Nanobody variants against MJ0448

The target is the uncharacterized protein MJ0448 from Methanocaldococcus jannaschii.

Target sequence: MIKILVDNTAYKKFFAQHGFSALIEINNKRILFDAGQNSITLRENLRLFNEKEGFDYIVLSHGHYDHCDGLKYVIENDLINGKVIAHKDAFLDKYAGNRYIGIDEEIKEYLLKKADLEIIEEPYKIDKDIIVSGYVPREYEYEMEEFQCIKDGKRVKDEVNDDMFLIAKGILITGCSHSGIINVVEYGKKLSEIKGVLGGFHLVGVSDNYLNRIVDYFKSQDFWIMPMHCTGFKALTKLSQLNNFVYGHVGKIIGI

Starting nanobody, numbered sequentially rather than by an antibody scheme: QVQLVESGGGMVQPGGSLRLSCAASGFEFDDYRMSWVRRAPGKGPEWVSVITWTGGSYSYADSVEGRFTISRDNAKNTLYLQMNSLKPEDTALYYCARDESWAVSGFDYWGQGTQVTVSS

The predicted pose of the binder on its target:
């Protein structure tokens, strides 16, 4: 079972916020994939789902505040029962232009110093049905917003090498797909049969040519798509015309 | 109701200093990133600075880095901007904003603003 906990769109009583989070419950494991951007939204949406238990795994899709800083709630309420899985670059100081967009420093310090942190670069199996991708190879051309980070005291281009996805019983879950959504899906196909793809496709601000290529790519696929969060309104208007499109929002429950 | 009330603006000579305050109410202040935004005469809004909910991480626009300091006091629900070495270019209406999204249009609540005028 997959529950959408945080997204830019919410159904009825749920709270919307810029960010992403999903709860995965499968094989007696509770996995939190991202945590949104703040404590109050994650807390209230969990309460509305009647979710009270802690998490056996936390997976960070990448080190941006709108995916990680909701961990404030999780940390303060002692809800981490097991491992936190991330790429090492998730903990870099990250910027969009000059604007800081990385993880809050106190959350970063907790994860690095006190959590049971599993740093990965290669595919990581939580069990037979659950895989975290690790680093996503960039084999297909893609467009990415210009990001920056601090490495060795210098401001450099951020390729977002920490961009990762999770597959649970053939459902691919992505935070923002900063490695390019085609790269995400094609690498996912090497790891598992894909039945559906959900999360942020990061198509806001892309060229019309690239957007048309993405639409054509998904038109030819035999799995459903649920683009959310950073996908962008223009991209959603085009992708929603595809026969395999599913409308996503906070409050959505996906059976697996 | 969410309220953000800026204060501490005024007239100052080039090279002078001002400290802006923003009193926040009606929400859990320590759960939100906060930003300062300014609007110079005849121009659109310009992002100035952001601070995370703990105050542990922050950043500045190139035009103000090294001169301005953002801070917050979560016990008092107050955001601050210390402005040093002020220039005529810093003349603007300064707003305190609740930072919902990194996109320019993503700030969900704004104050009324406080005027800063730097002139000789």
């Amino acid at each position: 079972m997959i529950k959408i906990l945080v997204d830019n769109t919410a159904y009825k009583k749920f709270f919307a916020q810029h960010g992403f989070s999903a709860l995965i419950e499968i094989n007696n494991k509770r996995i939190l994939f991202d945590a949104g951007q703040n404590s109050i939204t994650l807390r209230e949406n969990l309460r509305l789902f009647n979710e009270k238990e802690g998490f056996d795994y936390i997976v960070l899709s990448h080190g941006h505040y709108d995916h990680c800083d909701g961990l404030k709630y999780v940390i303060e309420n002692d809800l981490i029962n097991g491992k936190v899985i991330a790429h090492k670059d998730a903990f870099l100081d990250k910027y969009a232009g000059n604007r800081y967009i990385g993880i809050d420093e106190e959350i970063k310090e907790y994860l690095l110093k006190k959590a049971d942190l599993e740093i990965i670069e290669e595919p990581y199996k939580i069990d037979k049905d659950i895989i975290v991708s690790g680093y996503v190879p960039r084999e297909y051309e893609y467009e990415m917003e210009e990001f920056q980070c601090i490495k060795d005291g210098k401001r450099v281009k951020d390729e977002v090498n920490d961009d990762m996805f999770l597959i649970a019983k053939g459902i691919l879950i992505t935070g923002c797909s900063h490695s390019g959504i085609i790269n995400v899906v094609e690498y996912g196909k090497k790891l598992s049969e894909i039945k559906g793809v959900l999360g942020g496709f990061h198509l806001v601000g892309v060229s019309d040519n690239y957007l048309n290529r993405i639409v054509d790519y998904f038109k030819s696929q035999d799995f459903w798509i649920m683009p959310m969060h950073c996908t962008g309104f223009k991209a959603l208007t085009k992708l929603s015309q595809l026969n395999n499109f599913v409308y996503g929002h906070v409050g959505k429950i996906i059976g697996i | 109701q969410v309220q953000l009330v800026e204060s501490g603006g005024g007239m100052v000579q080039p090279g002078g200093s001002l400290r802006l305050s923003c009193a926040a109410s009606g929400f859990e202040f320590d759960d939100y990133r906060m930003s300062w935004v300014r609007r110079a005469p005849g121009k659109g809004p310009e992002w100035v600075s952001v601070i995370t909910w703990t105050g542990g991480s922050y950043s500045y626009a190139d035009s103000v880095e090294g001169r301005f300091t953002i801070s917050r006091d979560n016990a008092k629900n107050t955001l601050y901007l210390q402005m040093n070495s002020l220039k005529p270019e810093d003349t603007a209406l300064y707003y305190c904003a609740r930072d919902e999204s990194w996109a320019v249009s993503g700030f969900d609540y704004w104050g009324q603003g406080t005027q800063v005028t730097v002139s000789s």

Every structure and outcome here is a computed prediction, not a measurement.

In the nanobody's CDR2, Trp53 lies against the target's Lys72, Asp104 and Ile107. How does Trp53→Met change binding? It leaves predicted binding about as is, and the parent sequence stays. Methionine finds no lasting partner, and a few contacts elsewhere disappear, so the contacts do not explain this tolerance.

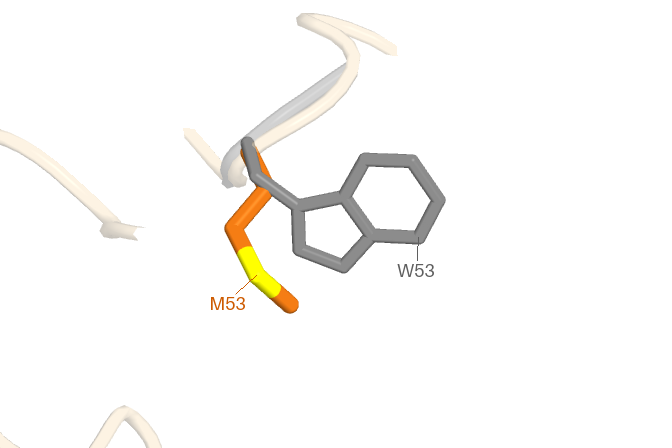
Trp53→Met, with the old binder laid onto the new pose, the old side chain gray and the new orange; target residues, blue in close-ups, are too distant to appear here. Only one of the repeated predictions is pictured each time, with dashes for its possible hydrogen bonds; the description keeps to bonds found in a majority of the models.

Next door, Thr52 touches the target's Tyr100 and Asp104 and hydrogen-bonds to the latter. What verdict would you give Thr52→Gly? Very unfavourable: predicted binding falls sharply. The mutant cannot be placed reliably on the target, perhaps because glycine supplies neither a hydroxyl nor packing surface and loosens the loop.

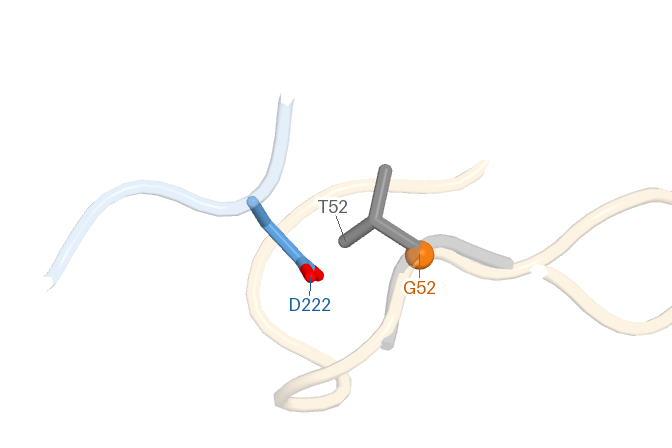
Thr52→Gly, with the old binder laid onto the new pose and target Asp222 drawn.

What does Thr52→His, which puts a ring at that same contact with target Tyr100 and Asp104, do to the bound state? Its modelled stability is about unaltered, so threonine stays. Histidine rests against target Tyr65 and Tyr100, and binder Trp53 and Ser59 add contacts. These gains may offset the loss of the bond to Asp104 and of CDR1 contacts with target Ser39, Ile40 and Arg43.

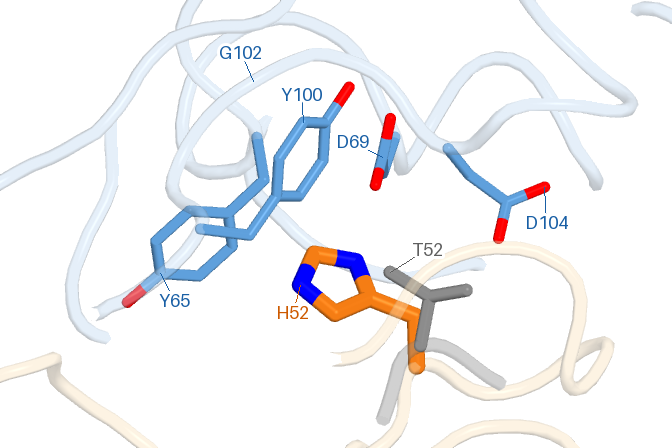
Thr52→His among target Tyr65, Asp69, Tyr100, Gly102 and Asp104.

Thr52→Ser removes just a methyl group from the side chain that bonds to target Asp104. Should this mutant keep, gain or lose binding? It is predicted to gain, and becomes the parent sequence. Serine still touches and hydrogen-bonds to Asp104 but no longer rests on target Tyr100. The hydroxyl seems to be the useful part of threonine, and may meet the carboxylate more easily without the methyl.

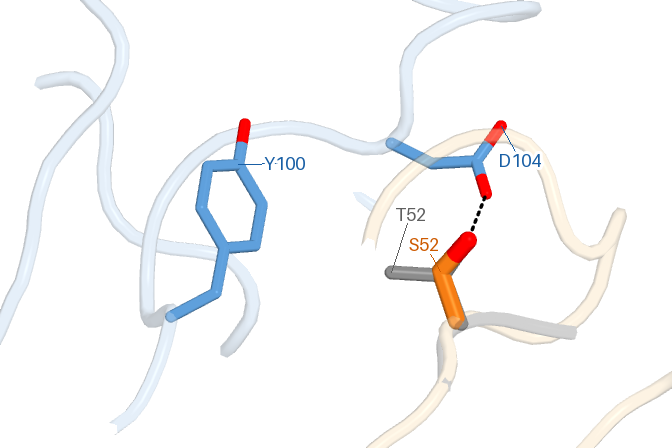
Thr52→Ser beside target Tyr100 and Asp104.

Asp31 in CDR1 sits against target Asn38, Ser39 and Ile40, hydrogen-bonds to the backbone of the latter two, and forms a salt bridge with target Lys72. Does Asp31→Thr retain less affinity than the parent sequence? Yes, it is predicted to retain far less, and no dependable bound arrangement emerges. A carboxylate probably suits both the start of this target helix and the nearby lysine in a way neutral threonine cannot.

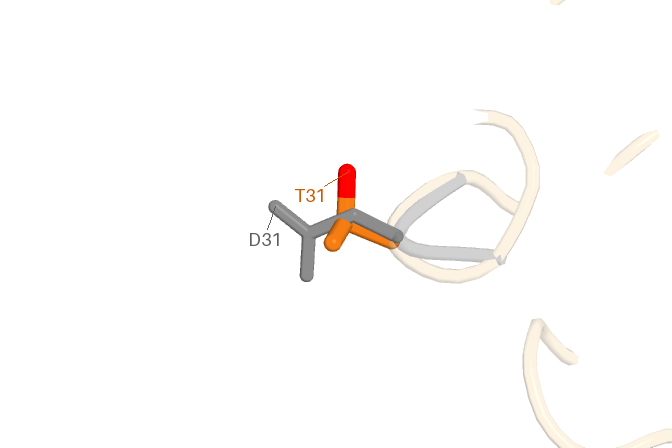
Asp31→Thr, with the old binder laid onto the new pose and no target residue near enough to draw.

Ser59 in CDR2 nestles against target Tyr95 and Tyr100, hydrogen-bonding to the backbone of Asn98 and Tyr100. What does Ser59→Gly do to binding? It severely erodes predicted binding, leaving the complex uncertain. The likely cost is the hydroxyl that fastens the nanobody to this target loop.

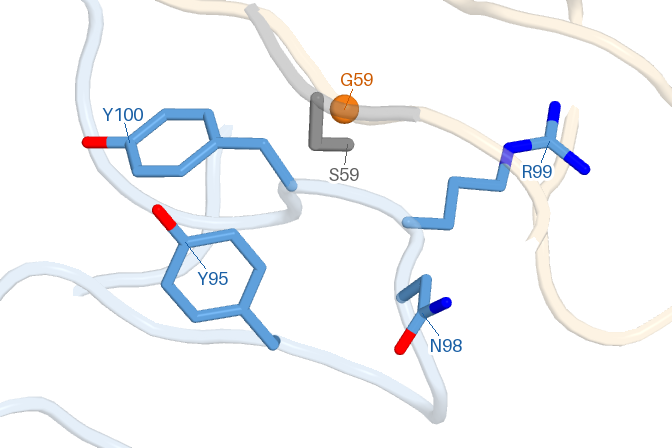
Ser59→Gly with target Tyr95, Asn98, Arg99 and Tyr100.

Val104 in CDR3 has no consistent contact with the target. How would you judge Val104→Glu? Favourable: computed binding goes up, and the mutation joins Ser52 in the parent sequence. The glutamate only grazes target Val204, so the contacts offer little explanation.

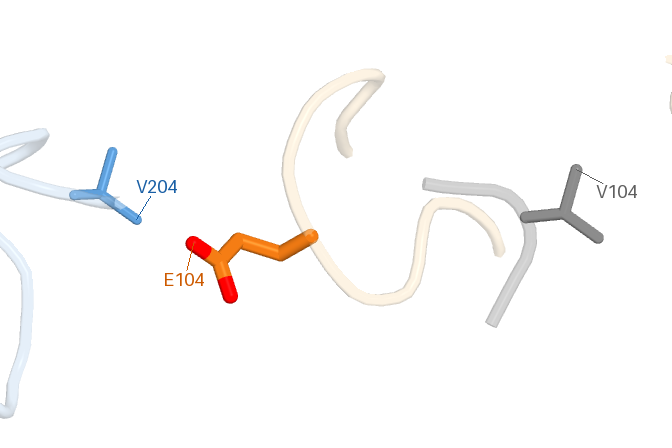
Val104→Glu near target Val204, with the old binder laid onto the new pose.

Trp102 in CDR3 spreads across target Tyr65, Ala96, Arg99, Ile101, Glu145 and Phe147. How would you characterise the impact of Trp102→Phe? The modelled bound state is about as stable as before, and tryptophan stays. Phenylalanine keeps all these partners but Glu145, and its backbone hydrogen-bonds to Tyr65, while other contacts come and go. A smaller aromatic ring apparently covers this patch adequately.

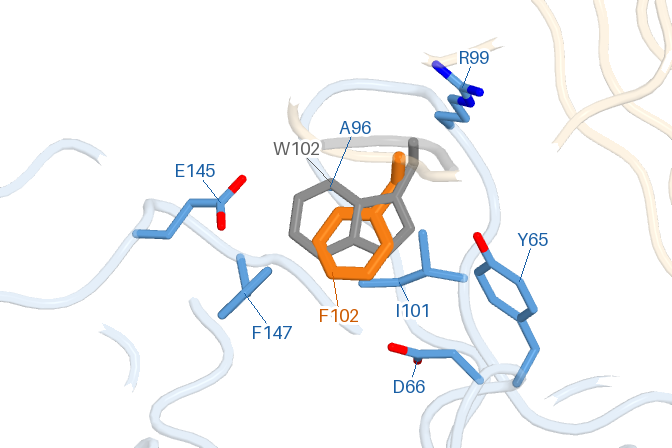
Trp102→Phe among target Tyr65, Asp66, Ala96, Arg99, Ile101, Glu145 and Phe147.

The neighbouring binder residue, Ser101, leans on target His18. Would you expect Ser101→Lys to keep, gain or lose binding? It is predicted to lose a great deal. No trustworthy placement results, which suggests that lysine's length, its positive charge, or both are unwelcome here.

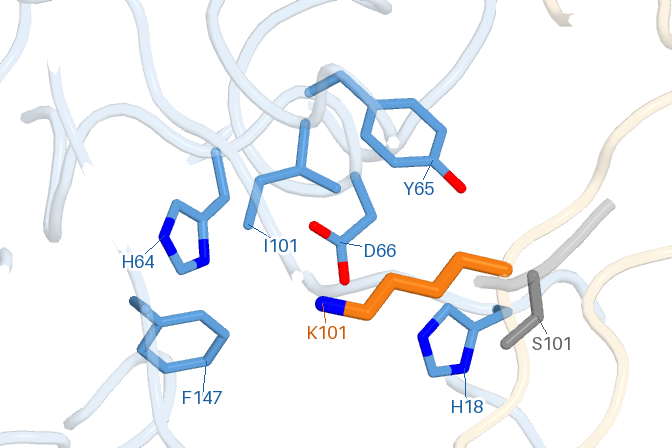
Ser101→Lys with target His18, His64, Tyr65, Asp66, Ile101 and Phe147.

Arg33 in CDR1 lies against target Tyr65 and hydrogen-bonds to the backbone of target Tyr100. Does Arg33→Lys hold less affinity than the parent sequence? Yes, predicted affinity is far lower, and the binding geometry is unresolved. Positive charge alone seems insufficient: arginine's longer reach and flat guanidinium group may let it pack and hydrogen-bond at once.

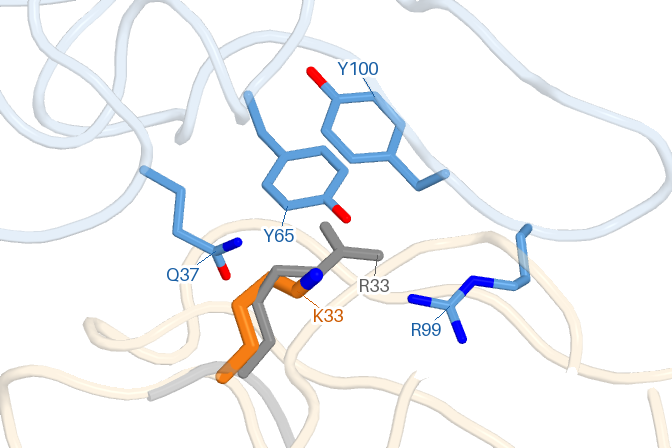
Arg33→Lys with target Gln37, Tyr65, Arg99 and Tyr100.

Back in CDR2, Thr54 hydrogen-bonds to target Asp104 and touches both it and Glu106. How does Thr54→Ser change binding? It greatly boosts predicted binding, and is carried forward with Ser52 and Glu104. Serine keeps the side-chain bond to Asp104 and adds one from its backbone. It still touches Glu106, which binder Trp53 now reaches too. Shedding the methyl plausibly lets the loop settle better against this acidic patch.

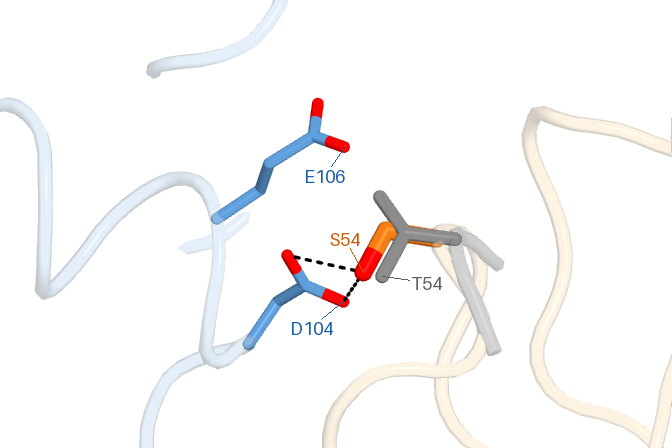
Thr54→Ser beside target Asp104 and Glu106.

Binder Ser59 still sits against target Tyr95 and Tyr100, bonded to that loop's backbone. What is your verdict on Ser59→Gln? Strongly unfavourable: predicted binding drops steeply, with no convincing complex. Glutamine can form hydrogen bonds but is probably too long to make these ones. Taken with glycine, it points to a need for a short polar side chain.

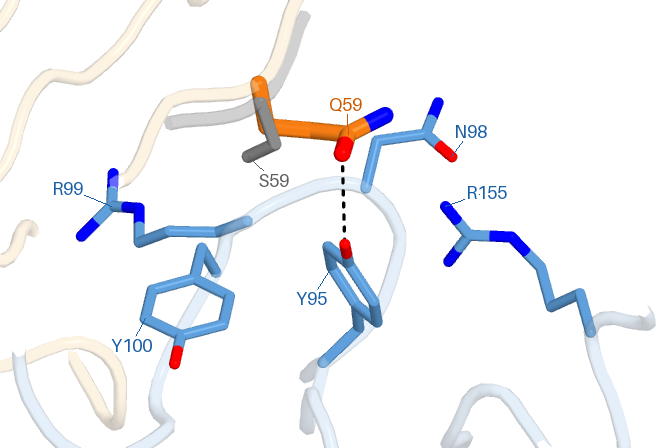
Ser59→Gln with target Tyr95, Asn98, Arg99, Tyr100 and Arg155.

Ser101→Asp places a negative charge where CDR3 meets target His18. How does the bound state respond? Its computed stability is essentially unchanged, and serine stays. Aspartate keeps the His18 contact, while binder Glu104 settles against target Val204 and binder Tyr32 leaves target Ile40. Unlike lysine, a short acidic residue appears to fit.

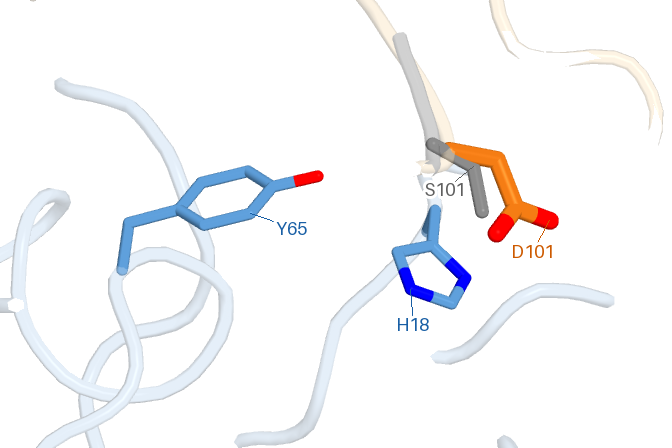
Ser101→Asp beside target His18 and Tyr65.

Glu100 in CDR3 hydrogen-bonds to the backbone of target His18, and through its own backbone to target Gln37 and Tyr65. Will Glu100→Trp keep, gain or lose binding? It is expected to keep it, and the parent sequence stands. The ring lies against target Gln17 and His18, the bond to Gln37 survives, and binder Glu104 meets target Val204. This packing may balance the lost hydrogen bonds and the contacts that binder Asp99 and Phe107 give up with target Arg99, and binder Tyr32 with target Ile40.

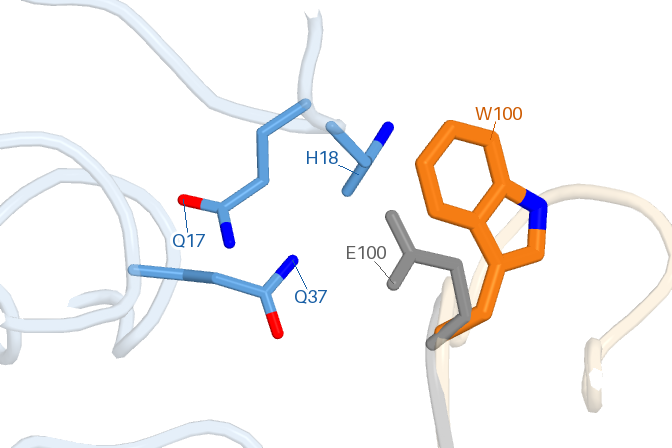
Glu100→Trp with target Gln17, His18 and Gln37.

The best design of the series combines Thr52→Ser, Thr54→Ser and Val104→Glu, and is predicted to bind far better than the start.

Final sequence: QVQLVESGGGMVQPGGSLRLSCAASGFEFDDYRMSWVRRAPGKGPEWVSVISWSGGSYSYADSVEGRFTISRDNAKNTLYLQMNSLKPEDTALYYCARDESWAESGFDYWGQGTQVTVSS

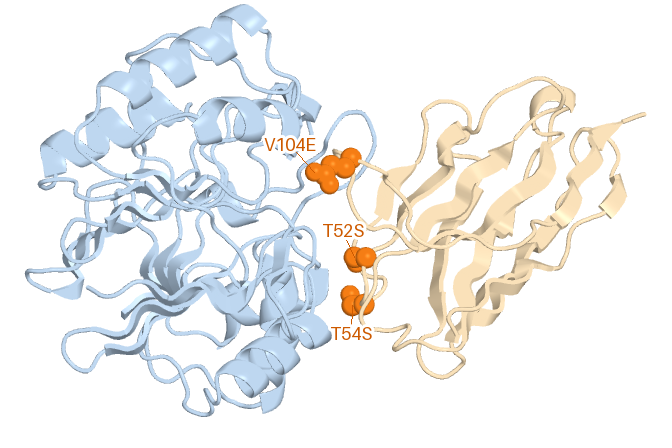
The whole final complex, with the target pale blue, the binder pale orange, and binder Ser52, Ser54 and Glu104 as orange spheres.

What, then, does this target want from a binder? The predictions favour small hydroxyl side chains in CDR2: serine over threonine at 52 and 54, facing target Asp104, and serine at 59, against the target backbone at Asn98 and Tyr100. In CDR1 they favour Asp31 for target Ser39, Ile40 and Lys72, and Arg33 for target Tyr65 and Tyr100. In CDR3 they accept tryptophan or phenylalanine at 102 and serine or aspartate at 101, and prefer glutamate to valine at 104 for unclear reasons. Methionine at 53, histidine at 52 and tryptophan at 100 are tolerated without benefit. The predictions argue against glycine at 52 or 59, glutamine at 59, threonine at 31, and lysine at 33 or 101.